# Designing a minibinder for a DUF7878 protein

The target is a DUF7878 domain-containing protein from unclassified Kutzneria, possibly just one domain of it.

Target sequence: MLEIHFGDVIADDLSLDAGGRSRSRAEVNVHVEADLAIVQDGRELYAEGLFPVVELSAALKAWQHNRGTFEYESMSLAERWAVRFVPTEGGWRVVNDEDPQRIIRGGVLTTHELDAALDDFRVRVRKSTVDLLGEWITEYLE

Starting binder sequence: GPNDELRVTATAVEKKDRIVIIVVADLIDPDGDPIIALDLAVSVPASDNNSFSATVFIEGDDVYADLFIINDGVEILVRLKSRLER

A model of the two together, with the target as the first chain:
Amino acid sequence: MLEIHFGDVIADDLSLDAGGRSRSRAEVNVHVEADLAIVQDGRELYAEGLFPVVELSAALKAWQHNRGTFEYESMSLAERWAVRFVPTEGGWRVVNDEDPQRIIRGGVLTTHELDAALDDFRVRVRKSTVDLLGEWITEYLE
Amino acid sequence: GPNDELRVTATAVEKKDRIVIIVVADLIDPDGDPIIALDLAVSVPASDNNSFSATVFIEGDDVYADLFIINDGVEILVRLKSRLER
């Protein structure tokens, strides 16, 4: 079973007053963060402090339209995310290549198992960010 | 149009292991609502002493932000690029 955990969402430096304009996507992506962990069958595949969870949620939404290997370039991390979701026989693997000499590969997931974990993550990000910031955040989750 | 104003906001955000510089440029019609012409970020190493300046300009359909960053005495030059759309 794949699980995507995150701690408390913070946005301490995000301006509370947008000055009459929509908040910039860069401002949201960089300021809204939480500690993130990806776990499969009790094994930690990835952990990162102060991760841009809104940015990831939007990237996952966009990926629904092109379901090859999942990769995304992170504006907040300023690099390609080390984690990929790679098509394989029987479904998918989560791959973390942060250390190229010690690549971490998860066990095979069915598409249903992967999608269930991703949907749960995006629902929880939406709830947590709406609770912290208000409904205006929802346009940034896509 | 030729009378549009380009309004630039550049902000440094300190993270544990890096500084992220956010650059937003709004293109403003004198009588209209602003549109975002550039909305990008760049990271540099965390430092005790840093400063930066940003110059934003449009060439054709491209929007550029030239960042001059001093990071613990080291000069870093970065050009960010976006497309002007809508």
């Amino acid at each position: 079973m794949l699980e995507i955990h995150f701690g408390d969402v913070i946005a301490d430096d995000l301006s509370l007053d947008a000055g009459g304009r929509s908040r910039s996507r860069a401002e949201v992506n960089v300021h809204v963060e939480a500690d993130l962990a990806i776990v499969q069958d009790g094994r930690e595949l990835y952990a990162e402090g102060l991760f841009p969870v809104v940015e990831l949620s939007a990237a996952l939404k966009a990926w629904q339209h092109n379901r090859g290997t999942f990769e995304y370039e992170s504006m907040s991390l300023a690099e390609r995310w080390a984690v990929r979701f790679v098509p394989t026989e029987g479904g998918w693997r989560v791959v973390n290549d942060e250390d190229p000499q010690r690549i971490i590969r998860g066990g095979v997931l069915t598409t249903h198992e992967l999608d269930a974990a991703l949907d749960d993550f995006r629902v929880r990000v939406r709830k947590s960010t709406v609770d912290l910031l208000g409904e205006w955040i929802t346009e940034y989750l896509e | 149009g030729p009378n549009d104003e380009l309004r630039v906001t550049a902000t440094a955000v300190e993270k544990k292991d890096r500084i992220v510089i956010i650059v937003v440029a709004d293109l403003i019609d004198p009588d209209g609502d602003p549109i975002i012409a550039l909305d990008l970020a760049v990271s540099v190493p965390a430092s005790d002493n840093n400063s930066f300046s940003a110059t934003v300009f449009i060439e054709g359909d491209d929007v550029y932000a030239d960042l001059f960053i001093i990071n613990d005495g080291v000069e870093i030059l970065v050009r960010l690029k976006s497309r002007l759309e809508r």

Nothing here has been tested at the bench, so all structures and effects on binding are computed predictions.

## 1. Design K15F

Suppose K15F is introduced into the starting binder, the current lead. What happens to its binding?

Prediction: It probably weakens greatly. The binder's K15, in a loop, forms a salt bridge with target E33 and a hydrogen bond to the backbone of target V30. Phenylalanine's uncharged ring can do neither, which may be why the variant has no reliable placement on the target.

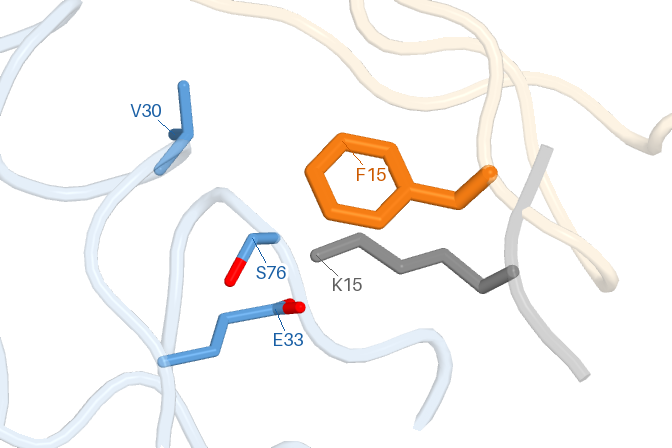
K15F near target V30, E33 and S76, with the old side chain gray, the new one orange and target residues blue. In every panel, a dashed line is a polar contact in that particular model; the description keeps to bonds found in a majority of the models.

## 2. Design V24E

Would V24E make the binder worse at binding the target, or better?

Prediction: Worse. The binder's V24, on strand 2, rests against target S24. Glutamate keeps that contact and adds a hydrogen bond, but brings a negative charge close to target E27. Elsewhere, binder S43 gains a hydrogen bond to the target's S76 backbone, while binder D39 stops packing against target R25. Repulsion from E27 plausibly outweighs the new bonds.

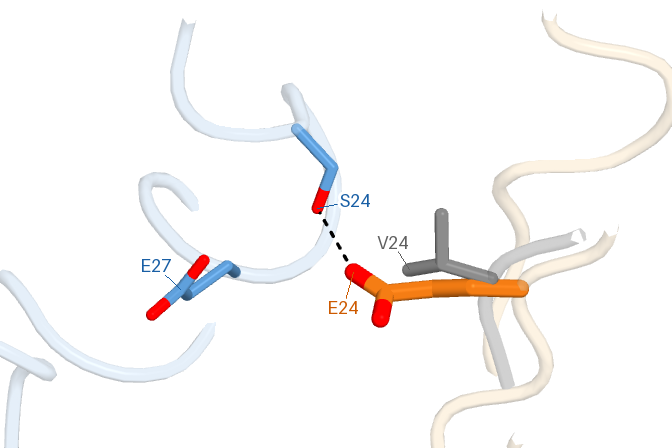
V24E beside target S24 and E27.

## 3. Design N50T

If N50T is the only difference from the current lead, does binding remain the same?

Prediction: Yes, roughly. Neither asparagine nor threonine at this position on the binder's strand 4 makes lasting contact with the target. The substitution is not kept.

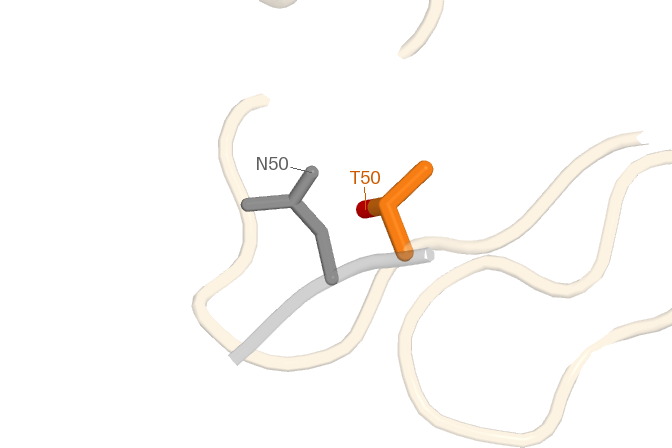
N50T, with no target residue near enough to draw.

## 4. Design K15I with D39W

Does the variant with K15I and D39W bind less or more avidly than the current lead?

Prediction: Far less avidly. The binder's D39, on strand 3, nestles against target S24, R25 and A26, hydrogen bonding to S24 and the backbones of the other two. Bulky tryptophan seems ill suited to that role, and isoleucine cannot replace the binder's K15 salt bridge. No dependable complex emerges, and either substitution could be responsible.

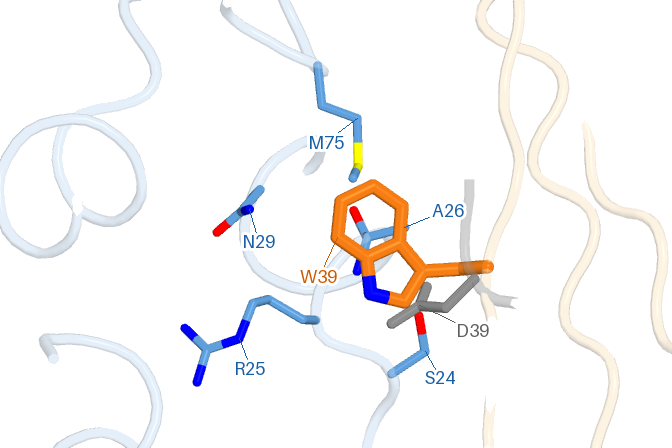
D39W laid onto the earlier design's pose, near target S24, R25, A26, N29 and M75.

## 5. Design K15M

Suppose the binder receives K15M. How does its binding respond?

Prediction: It likely falls sharply, and the binder's position becomes uncertain. Methionine is long and flexible like lysine, but lacks the charged tip that engages target E33 and the V30 backbone. Shape alone appears insufficient here.

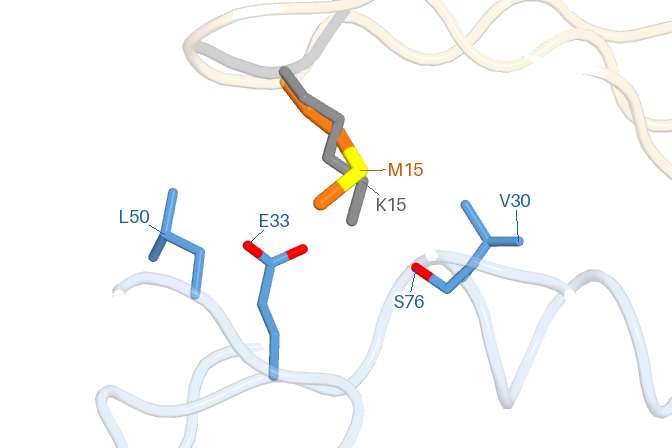
K15M laid onto the earlier design's pose, near target V30, E33, L50 and S76.

## 6. Design L40Q with F68Y

Hypothetically, would L40Q and F68Y together make binding worse or better?

Prediction: Better. The binder's L40, on strand 3, grazes target A26 and M75, whereas glutamine grazes only A26. Binder position 68, on strand 5, has no sustained target contact with either ring. Both substitutions add polarity, but these contacts do not explain the gain, and neither can be credited alone. This design becomes the current lead.

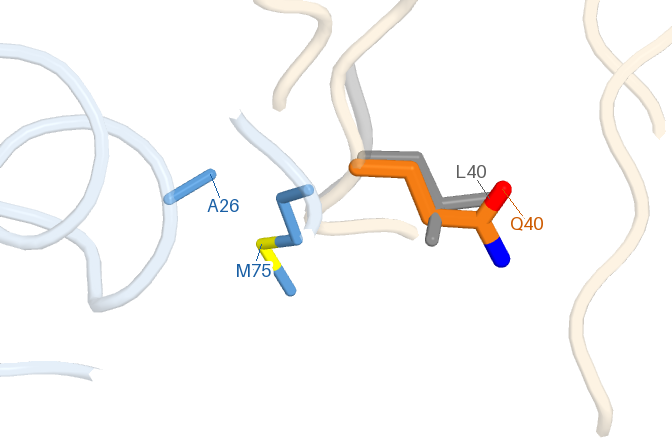
L40Q near target A26 and M75.

## 7. Design V24I with D39E

If V24I and D39E are the only differences from the current lead, does binding stay the same?

Prediction: No, it decreases greatly, and no trustworthy arrangement of the complex is found. Each substitution preserves the chemistry but adds a carbon. Isoleucine might crowd target S24, where the binder's valine rests, or glutamate might shift the hydrogen bonds to target S24, R25 and A26. Their effects cannot be separated.

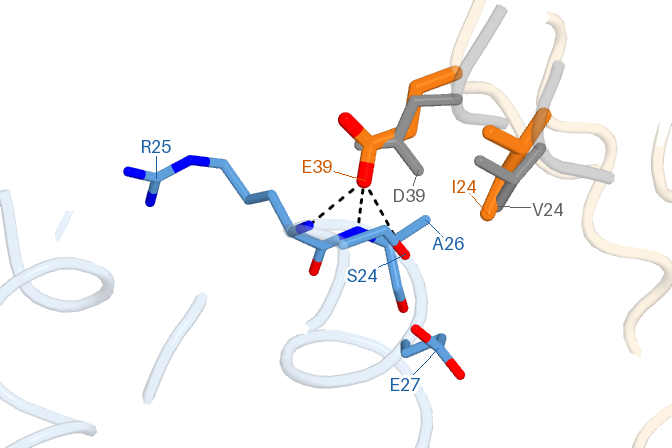
D39E and V24I near target S24, R25, A26 and E27.

## 8. Design T55D

Does the T55D variant bind the target less or more avidly than the current lead?

Prediction: About equally avidly. The substitution adds a negative charge to the binder's strand 4, but neither side chain engages the target steadily. The current lead keeps T55.

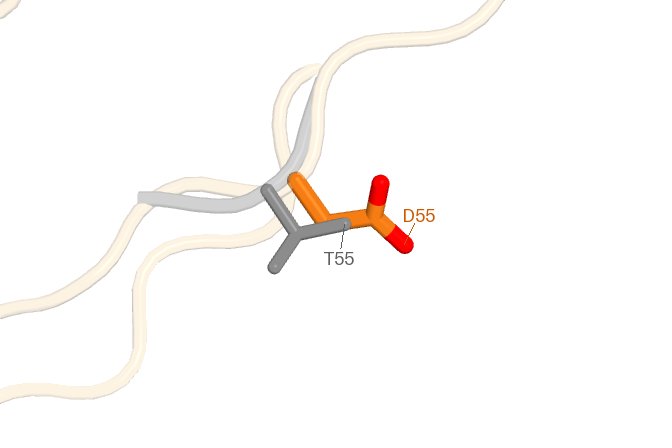
T55D, with no target residue close enough to show.

## 9. Design I22H

Suppose I22H is introduced. What becomes of binding?

Prediction: It probably becomes much weaker. The binder's I22, on strand 2, lies against A26, E27 and V30 of a target helix. Histidine's flat, polar ring is likely a poor match for this largely nonpolar contact, and the variant cannot be placed with confidence.

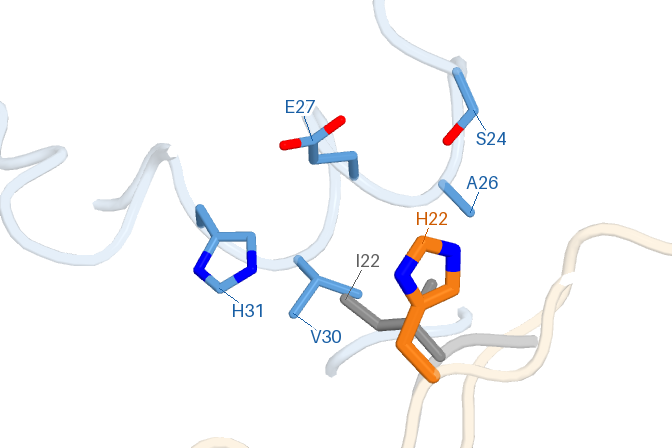
I22H near target S24, A26, E27, V30 and H31.

## 10. Design R18S with D39E

Would R18S combined with D39E leave the binder worse or better at binding?

Prediction: Worse. In the current lead, binder R18 on strand 2 forms a salt bridge with target E33 and hydrogen bonds to target S76, including its backbone. The short serine loses all of these. Binder E39 retains aspartate's hydrogen bonds but packs against target R25 instead of A26, and target S24 trades contact with binder V24 for binder I36. Losing arginine is a plausible cause, though D39E may contribute.

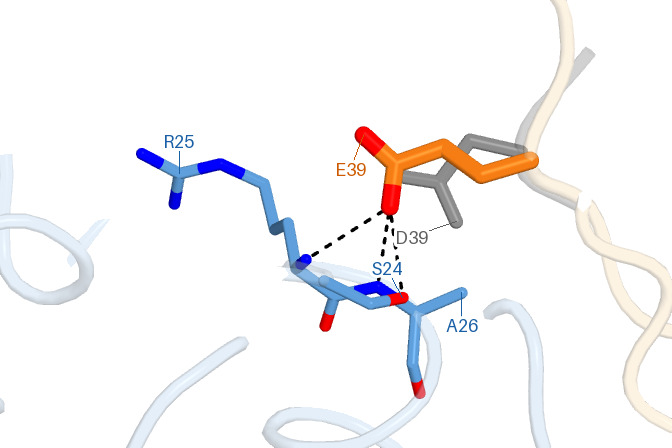
D39E beside target S24, R25 and A26.

## 11. Design K15L

If K15L alone distinguishes a design from the current lead, is binding unchanged?

Prediction: No, it drops steeply, with no convincing bound position. Leucine offers nonpolar surface but cannot reproduce lysine's bonds to target E33 and the V30 backbone. Together with K15F and K15M, this suggests that binder position 15 needs its charged, hydrogen-bonding tip.

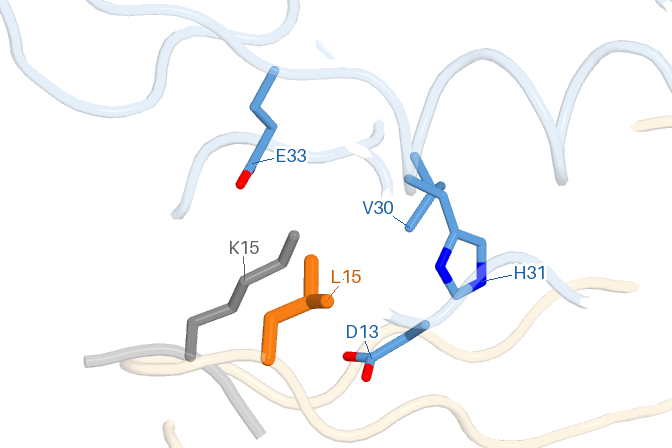
K15L near target D13, V30, H31 and E33.

## 12. Design I22L

Compared with the current lead, does the I22L variant bind less or more avidly?

Prediction: Much less avidly. The binder's leucine still meets target A26 and E27, but loses isoleucine's contact with V30. The two side chains are equal in size and similarly hydrophobic, so the position of the branch appears to matter.

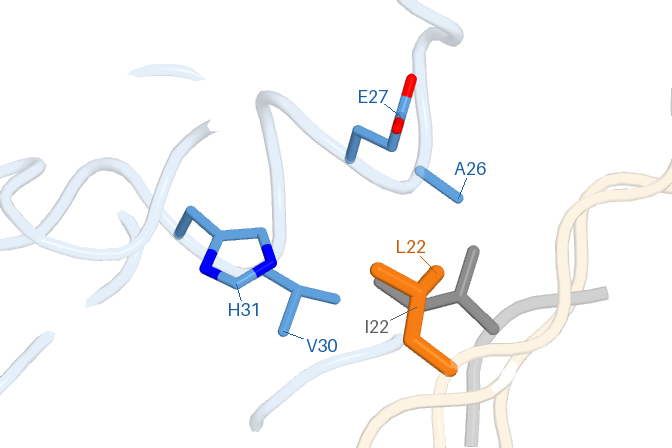
I22L near target A26, E27, V30 and H31.

## 13. Design V13T with R18I

Suppose V13T and R18I are introduced together. What happens to binding?

Prediction: It likely weakens severely, leaving the complex poorly defined. The binder's V13, on strand 1, sits against target V30 and H31, and threonine puts a hydroxyl into that contact. Isoleucine at binder position 18 cannot make arginine's polar bonds to target E33 and S76. Either change, or both, could account for the loss.

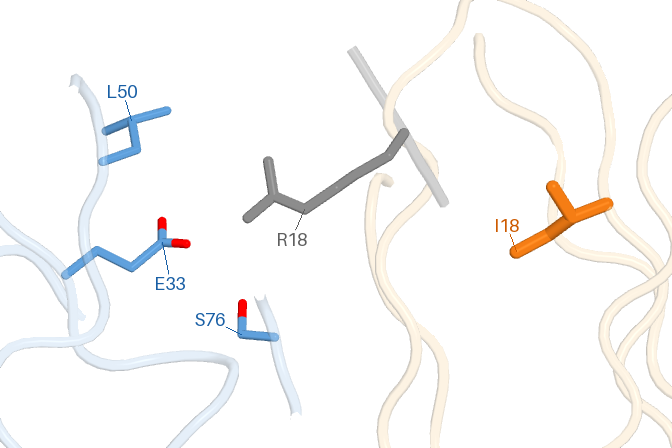
R18I laid onto the earlier design's pose, near target E33, L50 and S76.

## 14. Design I35T

Hypothetically, would I35T make binding worse or better?

Prediction: Better. Neither isoleucine nor the smaller, more polar threonine at this spot on the binder's strand 3 stays in contact with the target. However, binder I36 now packs against target S24, and binder V20 against target S76, so the benefit may be indirect. This design becomes the current lead.

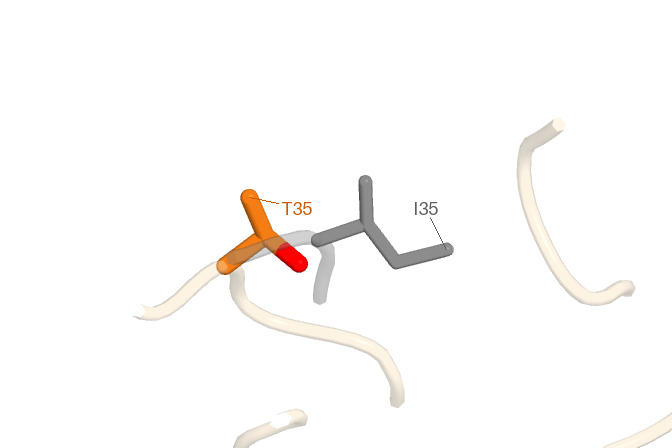
I35T, with no target residue near enough to draw.

## 15. Design A37V

If A37V is the only change to the current lead, does binding remain the same?

Prediction: No, it increases. Binder position 37, also on strand 3, has no persistent target contact before or after. Target S76 gains a hydrogen bond from binder K15 while losing contact with binder V20. Valine generally suits strands better than alanine and may steady this one. A37V is carried into the current lead.

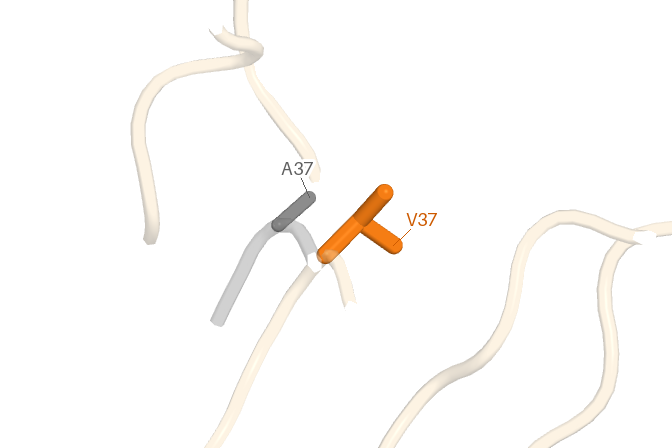
A37V, with no target residue close enough to show.

## 16. Design D17E

Does the D17E variant bind less or more avidly than the current lead?

Prediction: Less avidly. Neither acidic side chain in this binder loop contacts the target consistently, but nearby binder K15 loses its hydrogen bond to target S76. The longer glutamate may disturb how the loop presents that lysine.

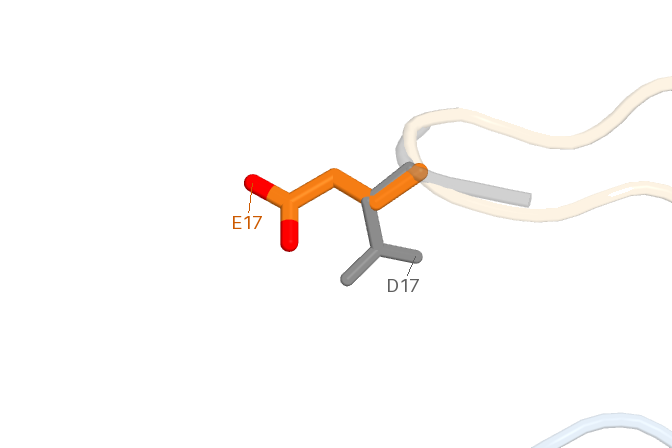
D17E, with no target residue near enough to draw.

## 17. Design I22T with S43F

Suppose the binder receives both I22T and S43F. How does binding respond?

Prediction: It probably weakens greatly, and no credible binding position is found. Threonine offers less nonpolar surface than isoleucine to target A26, E27 and V30. The binder's S43, on strand 3, only brushes target M75 and A78, and phenylalanine might crowd them. The loss fits the other results at binder position 22, but S43F could share responsibility.

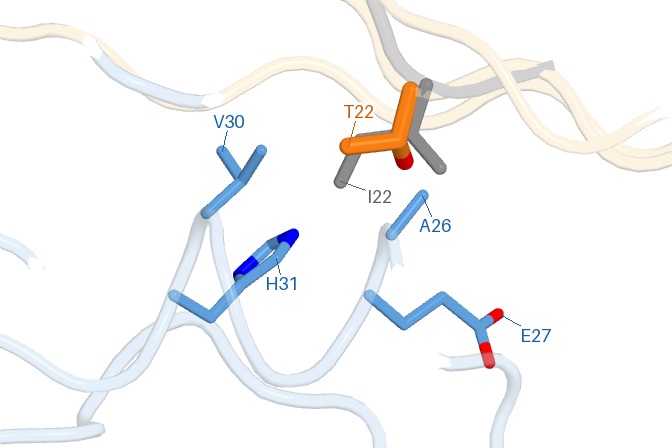
I22T near target A26, E27, V30 and H31.

## The best design overall

Design 15 carries L40Q, F68Y, I35T and A37V. It is predicted to bind far better than the starting binder, with a confidently modelled interface.

Final binder sequence: GPNDELRVTATAVEKKDRIVIIVVADLIDPDGDPTIVLDQAVSVPASDNNSFSATVFIEGDDVYADLYIINDGVEILVRLKSRLER

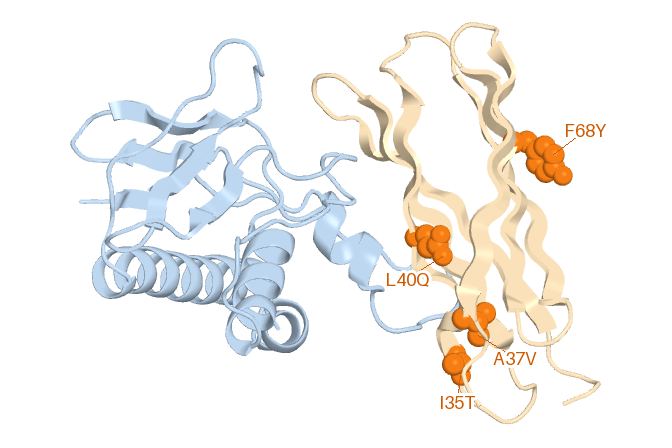
The whole final complex, with the target pale blue, the binder pale orange and side chains that differ from the start as orange spheres.

## What this target wants from a binder

The predictions favor nonpolar side chains against the target helix around V30, supplied by binder V13, V20 and especially I22, where even leucine fares poorly. Binder A41 adds contact with target M75, while binder V24, P34 and I36 pack around target R21, with V24 and I36 also meeting target S24.

Polar contacts flank this patch. The clearest preference is for lysine at binder position 15, reaching target E33, S76 and the V30 backbone. Binder R18 bonds to the target's S76 backbone, and binder D39 to target S24 and the R25 and A26 backbones. Both look worth keeping, although each is changed only alongside another substitution. Binder D26 pairs with target R21 and is never varied.

The predictions argue against hydrophobic replacements for binder K15, reshaping binder I22, lengthening binder D17, or placing an acid at binder position 24 near target E27. They favor preserving the main contact residues and adjusting positions with little or no direct contact, particularly along strand 3.